Biochemist: One arginine stands out at this site on the terminase from Enterobacterales: it sits on a helix, hydrogen-bonded to the backbone of a nanobody's CDR1 loop.

The target sequence is: MLSPAMRRRQSVLAADDSEQTTERSDEYALMRMQLQQDRRMLHDIQSNELKAQAKKRILPNYDAWVSGALNGNTGREDDVLMWVMIWRIDAGDLPGALEIARYALIHNLTPPDNFGRTTATLIAEETAVQALNQMETGKQVDSRLLQAVRDMTDPLDMPDPVRARLYKASGYALREEGRQQDALSALRRALELYDKIGVKKDIAQLEKQADTE

The starting nanobody is: QVQLVESGGGLVQAGGSLRLSCAASGRIYFIWAMGWYRQAPGKQRELVAAILLPDRTDYGDFVKGRFTISRGNAKNTVYLQMNSLSVEDTAVYYCAASRVPLLSDERFAESDVDYWGQGTQVTVSS

In silico complex, binder last:
């Protein structure tokens, strides 16, 4: 049975037979063929590190499509756009990923991996995981970008553990930037959402530092 | 990659009202904050108002509730409603936009501005 989103997508394509729409449908079909080829290549790579490197190499091939889709601003369902968003996150291009994420949330685009996650959940989870991984290896993550993800997704529903992980990542980035009170607030929210998130010691440390100033 | 076009400036009598608008085009989903700066002759450019996603606003101290910034239905347009204008409000008003999201305690600083409009003149006569 088709999901409501799949039916909406199918209905939009079926209802639009203008010459401009036909040309986009042909171009979209070509882009989907390229996407399918790249997804198959990535699937055959077992190393996550090598997958990330491969994503960095192929992503520029999609830049013109992304620019055209966002400038056109039609809100059509677009699996190419959504996979590129995910790959930009995985490749560490958070600004480029968030450009697509804003568009996707504004237009209610569906996730390309479908069942079990909303677009808000997908964005929050992939961003939080990538940010935590980067920080775990000693790299810095811009807290302003994580705040943007929080702001875009705060009014939207998602599983509590996913939101907790986003707030954990945000709290750690803020702490590394010396923003102690903002970090404390984010980590407390993460703990409130999911008590197994693993931030109690971090909160206690920040509270101790705030007392000694 | 982003262009900002102001409109709505002009001549107005003291005590009057004026509404400025700014339309962004290009890579609009790359913009996290929009706002207004102004510059009177011989003075430094100063923040008038800013709006950040989703609804956070910031105002220069001199505004004192007289001005209101808002976002249009399309996320690429902002408005500045200016009421109770005085001669001291005479200036060139510039639309400004930033590619950088701002934290809750940050103001929209001039150093955060990535894109400027060409400016629109507001003249308040007594």
């Amino acid at each position: 049975m088709l999901s409501p989103a799949m039916r909406r997508r199918q209905s939009v394509l079926a209802a639009d037979d203008s010459e401009q729409t036909t040309e986009r449908s042909d171009e979209y079909a070509l882009m989907r063929m390229q996407l399918q080829q790249d997804r198959r290549m990535l699937h055959d790579i077992q190393s996550n590190e090598l997958k990330a490197q491969a994503k960095k190499r192929i992503l520029p091939n999609y830049d013109a499509w992304v620019s055209g889709a966002l400038n056109g601003n039609t809100g059509r369902e677009d699996d190419v756009l959504m996979w590129v968003m995910i790959w930009r996150i995985d490749a560490g291009d958070l600004p480029g990923a968030l450009e697509i994420a804003r568009y996707a949330l504004i237009h209610n685009l569906t996730p390309p991996d479908n069942f079990g996650r909303t677009t808000a959940t997908l964005i929050a989870e992939e961003t939080a995981v990538q940010a935590l991984n980067q920080m775990e290896t000693g790299k810095q993550v811009d807290s302003r970008l994580l705040q943007a993800v929080r702001d875009m997704t705060d009014p939207l529903d998602m599983p509590d553990p996913v939101r907790a992980r986003l707030y954990k990542a945000s709290g750690y980035a803020l702490r590394e930037e010396g923003r102690q009170q903002d970090a404390l607030s984010a980590l407390r929210r993460a703990l409130e959402l999911y008590d197994k998130i693993g931030v109690k010691k971090d909160i206690a440390q920040l509270e101790k530092q705030a007392d000694t100033e | 990659q982003v262009q900002l076009v102001e409109s709505g400036g002009g001549l107005v009598q003291a005590g009057g009202s004026l509404r400025l608008s700014c339309a962004a085009s290009g890579r609009i989903y790359f913009i996290w904050a929009m706002g207004w700066y102004r510059q009177a002759p011989g003075k430094q450019r100063e923040l008038v108002a800013a709006i950040l996603l989703p609804d956070r606003t910031d105002y220069g101290d001199f505004v004192k509730g007289r001005f209101t910034i808002s976002r249009g239905n399309a996320k690429n347009t902002v408005y500045l409603q200016m009421n109770s204008l005085s001669v001291e409000d005479t200036a060139v008003y510039y639309c400004a936009a930033s590619r950088v999201p701002l934290l809750s305690d940050e103001r929209f600083a001039e150093s955060d501005v990535d894109y400027w409009g060409q400016g629109t003149q507001v003249t308040v006569s007594s």

How are its variants compared?

Structural biologist: Each is set against the template, meaning the best design so far. All structures and binding outcomes here are computed predictions, not assay measurements. Numbering is sequential along each chain, which makes your arginine the target's Arg102. The binder's CDR1 and CDR2 lie around it, while CDR3 reaches the target's Arg144 and Arg179.

Biochemist: True or false: the binder mutation Trp32→Leu would boost predicted affinity.

Structural biologist: False; predicted affinity drops sharply. In CDR1, Trp32 rests against the target's Leu98, Arg102, Ala148 and Met152, spanning two helices. With leucine, no reliable binding arrangement emerges. The smaller side chain probably cannot cover the surface that the broad indole ring does.

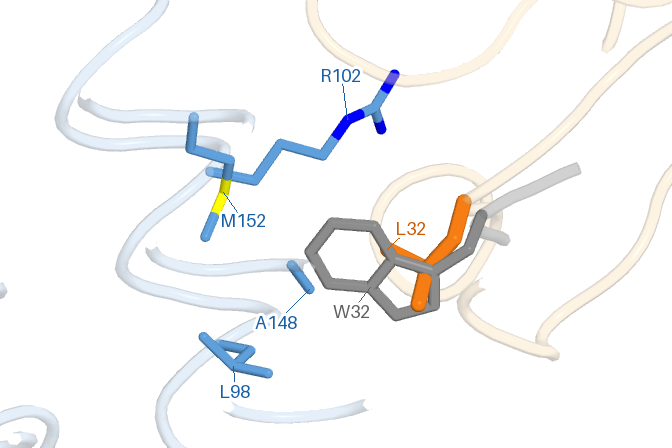
Trp32→Leu, with the old side chain gray, the new one orange, and target residues Leu98, Arg102, Ala148 and Met152 blue. These views use one predicted model apiece and draw its polar contacts as dashes; a bond that most other predictions lack is treated as absent in the text.

Biochemist: Evaluate Glu106→Phe: better binder, worse binder, or equivalent?

Structural biologist: A much worse binder, by prediction. Glu106 in CDR3 forms salt bridges with the target's Arg144 and Arg179. The phenylalanine variant cannot be placed with confidence, plausibly because a neutral ring does not balance those positive charges.

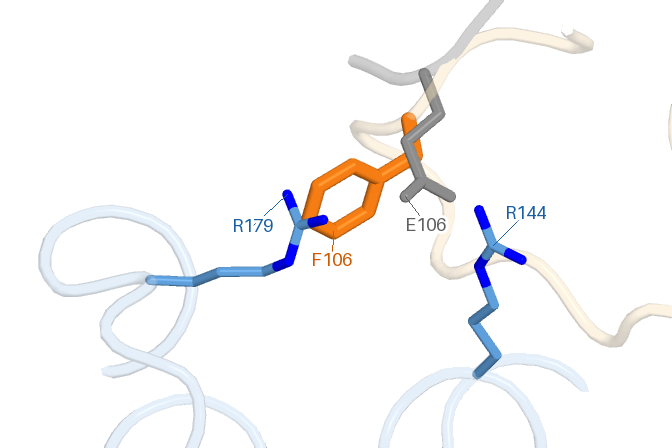
Glu106→Phe laid onto the template's pose, beside target Arg144 and Arg179.

Biochemist: Were the binder to carry Pro101→Glu, how would it fare?

Structural biologist: It is expected to fare far worse than the template. Pro101 in CDR3 nestles against target Arg144, Leu145 and Ala148, and its backbone hydrogen-bonds to that arginine. Glutamate leaves the complex uncertain. I suspect it both loosens the loop and puts a charge against a partly nonpolar patch.

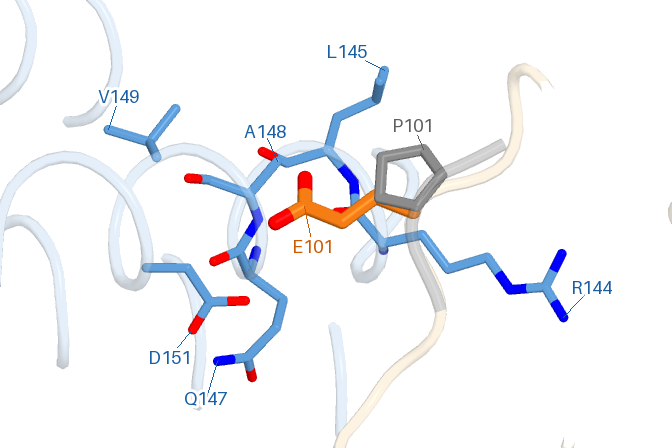
Pro101→Glu overlaid on the template's pose, near target Arg144, Leu145, Ala148 and Asp151.

Biochemist: True or false: Glu106→Leu would raise predicted affinity.

Structural biologist: False; modelled affinity falls steeply. Leucine cannot make glutamate's salt bridges to target Arg144 and Arg179, and no dependable pose results. Since aliphatic and aromatic replacements both do badly, the missing charge is the likely cause.

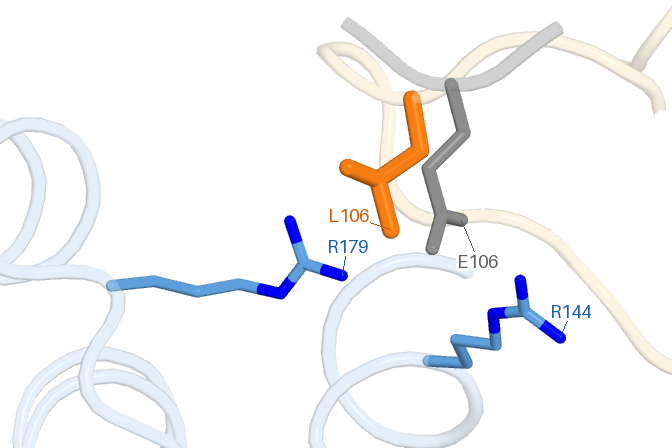
Glu106→Leu superimposed on the template's pose, with target Arg144 and Arg179.

Biochemist: Evaluate Tyr29→Asp: better, worse, or equivalent?

Structural biologist: Far worse in the prediction. Tyr29 in CDR1 lies among target Leu70, Asn73, Glu99, Arg102, Tyr103 and Ile106, hydrogen-bonding to Asn73 and, through its backbone, to Arg102. With aspartate, it is unclear where the binder sits. A short acid presumably leaves that space unfilled, and may also be repelled by target Glu99.

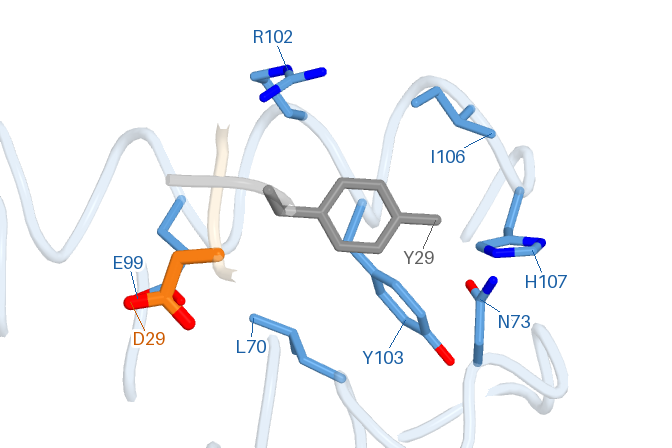
Tyr29→Asp laid onto the template's pose, among target Leu70, Asn73, Glu99, Arg102, Tyr103 and Ile106.

Biochemist: Were the binder to carry Phe30→Ser, how would it compare?

Structural biologist: It is predicted to bind far better, and this variant becomes the template. Phe30 in CDR1 leans on target Pro95 and Glu99, whereas serine only grazes target Glu99 and Arg102. Those contacts alone don't explain the gain. Perhaps the bulky ring hinders the seating of the loop, and a small polar residue suits this charged surface better.

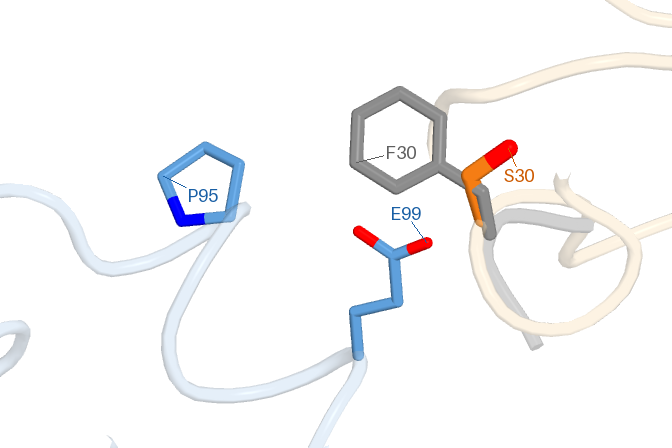
Phe30→Ser, next to target Pro95 and Glu99.

Biochemist: True or false: adding Leu103→Glu would strengthen predicted binding.

Structural biologist: False; computed affinity goes down a long way. Leu103 in CDR3 tucks against target Arg144, Gln147, Leu174 and Arg179, and the glutamate variant yields no convincing complex. Two arginines might seem to invite an acid, but arginine also has a hydrocarbon stem. Together with target Leu174, those stems probably make a seat for a nonpolar side chain.

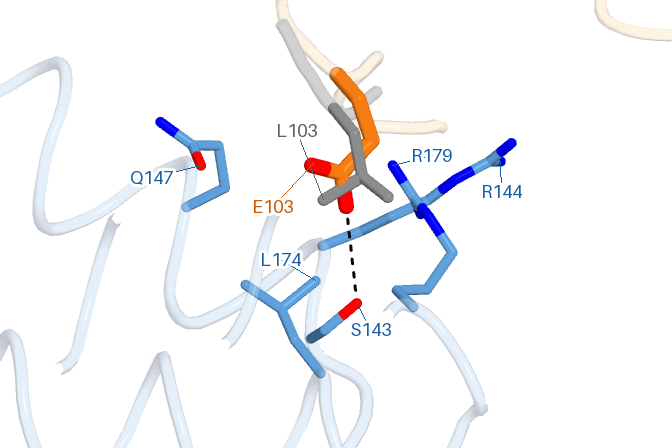
Leu103→Glu, with target Arg144, Gln147, Leu174 and Arg179.

Biochemist: Evaluate Trp32→Leu now that the binder has Ser30: better, worse, or equivalent?

Structural biologist: Much worse again, as modelled. Tryptophan still covers target Leu98, Arg102, Ala148 and Met152 in the template, and leucine again leaves the binding mode unresolved. Whatever serine contributes nearby, it apparently cannot make up for the large ring.

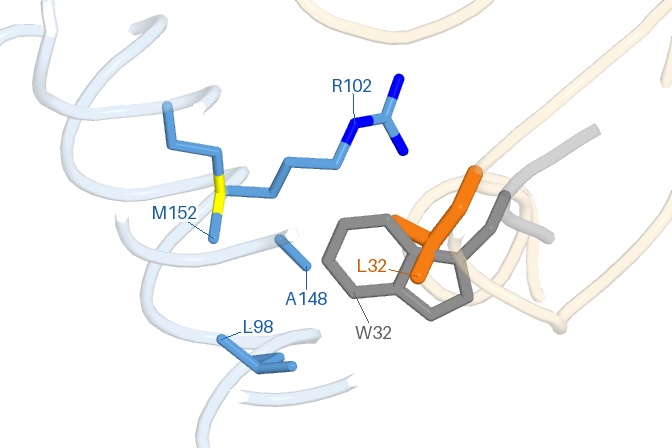
Trp32→Leu in the Ser30 template, facing target Leu98, Arg102, Ala148 and Met152.

Biochemist: How would the binder fare with Asp112→Leu?

Structural biologist: About on par in the prediction, so the template stays. Asp112 in CDR3 makes a salt bridge with target Arg144, which leucine merely brushes. That bridge seems dispensable, perhaps because the binder's Glu106 also pairs with the same arginine. Salt bridges can differ greatly in value, since each charge gives up some contact with water to form one.

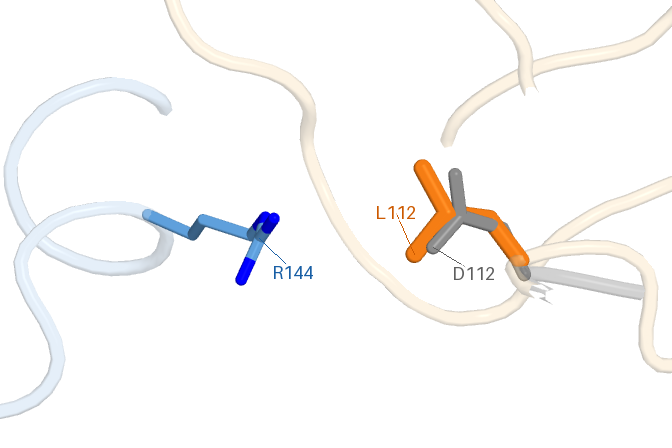
Asp112→Leu, alongside target Arg144.

Biochemist: True or false: Ser104→Asn would boost modelled affinity.

Structural biologist: False; predicted affinity stays roughly level, and the template keeps serine. Both side chains make only glancing contact from CDR3 to target Gln147. Exchanging one small polar residue for another appears to change little here.

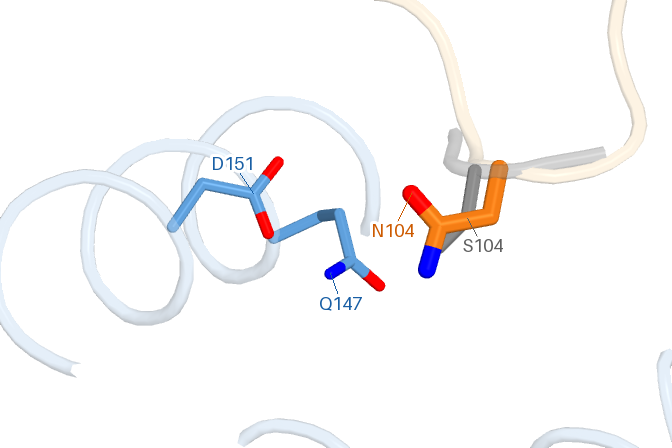
Ser104→Asn, near target Gln147 and Asp151.

Biochemist: Evaluate Pro54→Arg: better binder, worse binder, or equivalent?

Structural biologist: A worse binder, by computation. Pro54 in CDR2 rests on target Asp151. Arginine keeps that contact and adds salt bridges to target Asp151 and Asp154, but packing disappears elsewhere: binder Tyr29 loses target Leu70, binder Leu53 loses target Arg102, and binder Leu103 loses target Leu174. My reading is that accommodating the long side chain shifts the binder, costing more than the new bridges return.

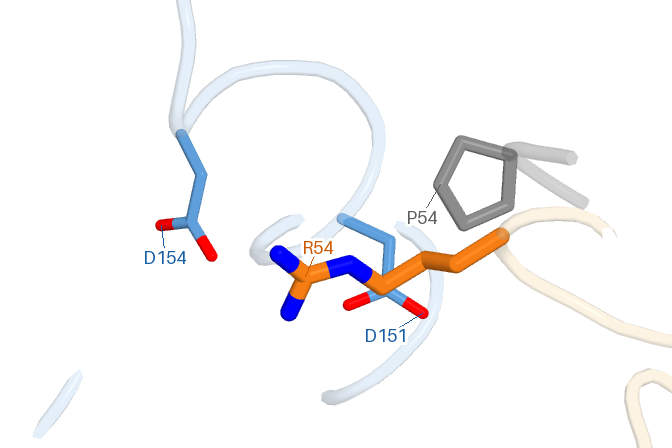
Pro54→Arg, with target Asp151 and Asp154.

Biochemist: Were the binder to carry Tyr29→Glu, how would it do?

Structural biologist: Its expected binding is far weaker than the template's. Tyrosine's ring fits between target Leu70, Tyr103, Ile106 and their neighbours, while glutamate gives no trustworthy placement. It reaches further than aspartate, but probably shares its problems: no ring, and a negative charge close to target Glu99.

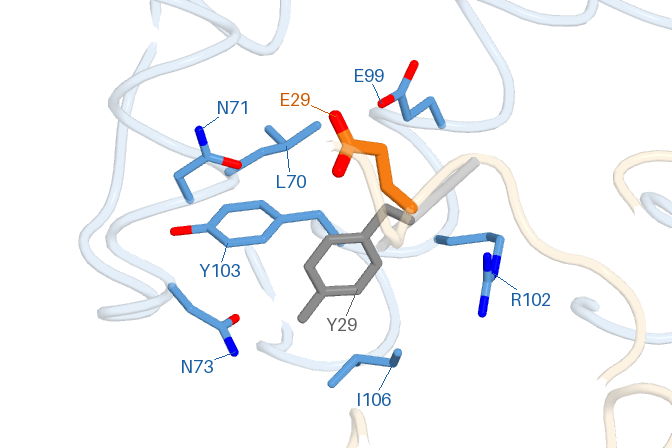
Tyr29→Glu overlaid on the template's pose, among target Leu70, Asn73, Glu99, Arg102, Tyr103 and Ile106.

Biochemist: True or false: Tyr29→Phe would improve predicted affinity.

Structural biologist: False; predicted affinity drops heavily, and the complex becomes uncertain. Phenylalanine keeps the ring and lacks only the hydroxyl, which suggests that tyrosine's hydrogen bond to target Asn73 helps hold CDR1 in place.

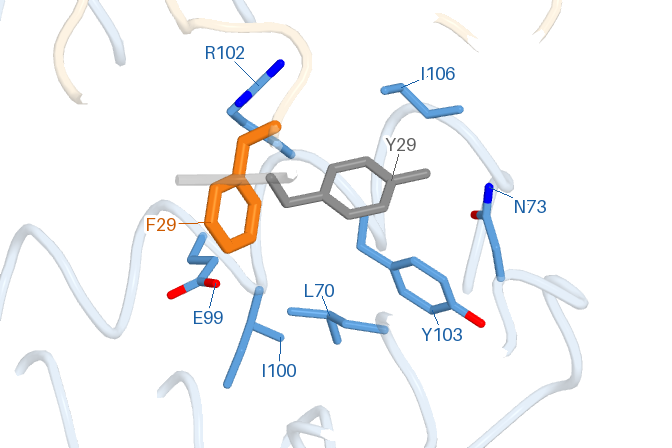
Tyr29→Phe superimposed on the template's pose, with target Leu70, Asn73, Glu99, Arg102, Tyr103 and Ile106.

Biochemist: Evaluate Ser104→Pro: better, worse, or equivalent?

Structural biologist: A better binder in the prediction, so the template now carries Ser30 and Pro104. Where serine and asparagine hardly reach target Gln147, the proline ring settles against it. Proline also restricts the backbone, and may steady this stretch of CDR3 in a shape that suits the target.

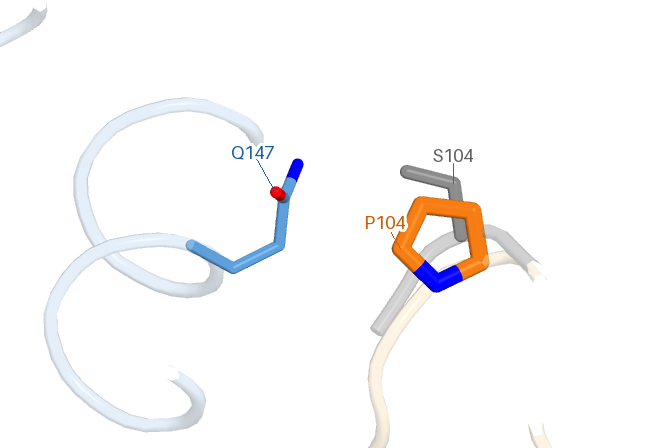
Ser104→Pro, beside target Gln147.

Biochemist: Were this new template to carry Tyr29→Phe, how would it fare?

Structural biologist: Worse than the template, by prediction. Here tyrosine hydrogen-bonds to both target Asn73 and His107. Phenylalanine retains the ring's packing and the backbone bond to target Arg102, but loses both of those side-chain bonds, and binder Ser30 no longer rests on target Glu99. With the ring still seated, the hydroxyl looks like the important difference.

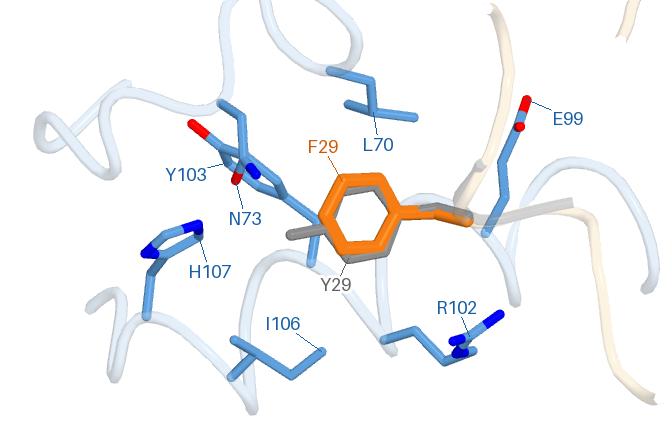
Tyr29→Phe in the Pro104 template, among target Leu70, Asn73, Arg102, Tyr103, Ile106 and His107.

Biochemist: True or false: Leu53→Phe would boost computed affinity.

Structural biologist: True; predicted affinity goes up, and Phe53 joins Ser30 and Pro104 in the template. Leu53 in CDR2 lies against target Arg102. Phenylalanine keeps that contact and extends to target Asp151 and Met152. The larger, flat side chain probably helps by bridging the same two helices as the binder's Trp32.

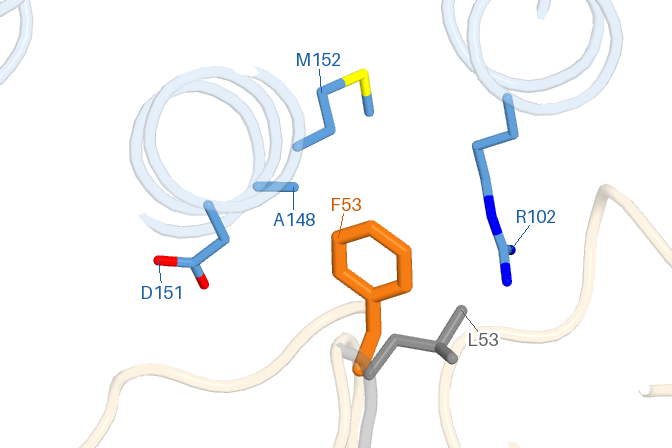
Leu53→Phe, facing target Arg102, Ala148, Asp151 and Met152.

Biochemist: Evaluate Glu106→Asp: better, worse, or equivalent?

Structural biologist: About equivalent as modelled, so glutamate stays. It pairs with target Arg144 and Arg179, whereas the shorter aspartate reaches only Arg179. The bridges from binder Asp105 to target Arg179 and from binder Asp112 to target Arg144 also go. Set beside the phenylalanine and leucine results, this suggests that having an acid here matters more than the exact network.

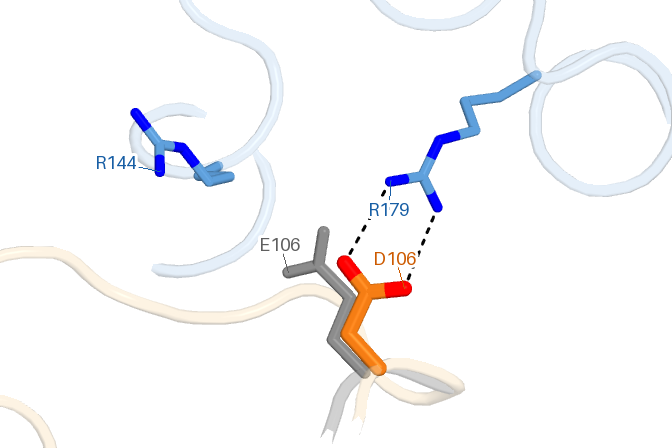
Glu106→Asp, with target Arg144 and Arg179.

Biochemist: With Phe53 in the binder, how would Tyr29→Phe fare?

Structural biologist: It is predicted to be far worse than the template. The ring keeps its neighbours, but the hydrogen bonds to target Asn73 and His107 vanish, as does the backbone bond to target Arg102. Binder Ser30 also comes off target Glu99, and binder Glu106 loses its bridge to target Arg144. The hydroxyl may therefore help position more than its own loop.

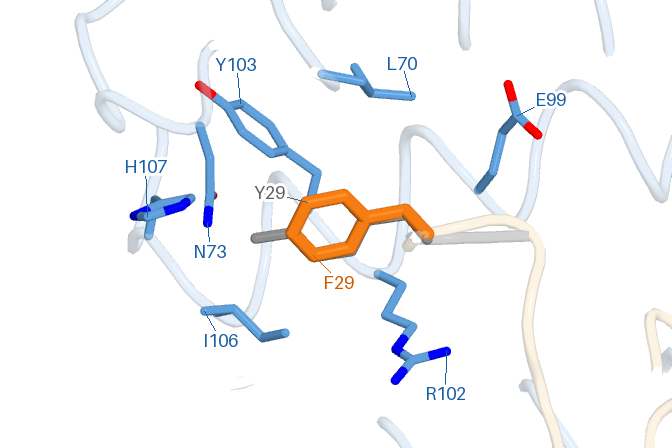
Tyr29→Phe in the Phe53 template, with target Leu70, Asn73, Glu99, Arg102, Tyr103, Ile106 and His107.

Biochemist: Which design ranks highest overall?

Structural biologist: The variant with Phe30→Ser/Leu53→Phe/Ser104→Pro. It is predicted to bind far better than the starting nanobody, and its interface is modelled with confidence.

Its sequence is: QVQLVESGGGLVQAGGSLRLSCAASGRIYSIWAMGWYRQAPGKQRELVAAILFPDRTDYGDFVKGRFTISRGNAKNTVYLQMNSLSVEDTAVYYCAASRVPLLPDERFAESDVDYWGQGTQVTVSS

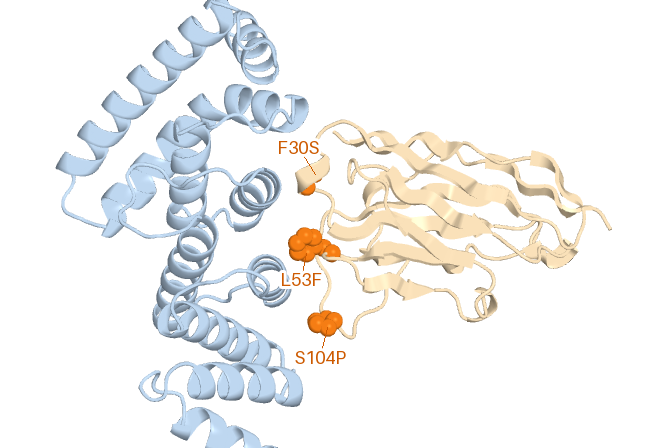
The whole final complex, with the target pale blue, the binder pale orange, and the side chains of binder Ser30, Phe53 and Pro104 as orange spheres.

Biochemist: What does this target want from a binder, then?

Structural biologist: Around target Arg102, the predictions favor aromatic residues in particular places. Binder position 29 calls for tyrosine, with its ring packed and its hydroxyl reaching target Asn73 and His107. Tryptophan at 32 and phenylalanine at 53 cover the surface from target Arg102 to Met152, while at 30 a small serine does much better than phenylalanine.

In CDR3, they favor proline at 101 and 104, a nonpolar leucine at 103, and either acid at 106 to meet the target's Arg144 and Arg179 patch. The salt bridge from binder position 112 appears optional.

They argue against acids at binder positions 29, 101 and 103, hydrophobic residues at 106, shrinking Trp32, or removing the hydroxyl of Tyr29. They also prefer proline to arginine at 54, where new salt bridges come with lost packing across the interface.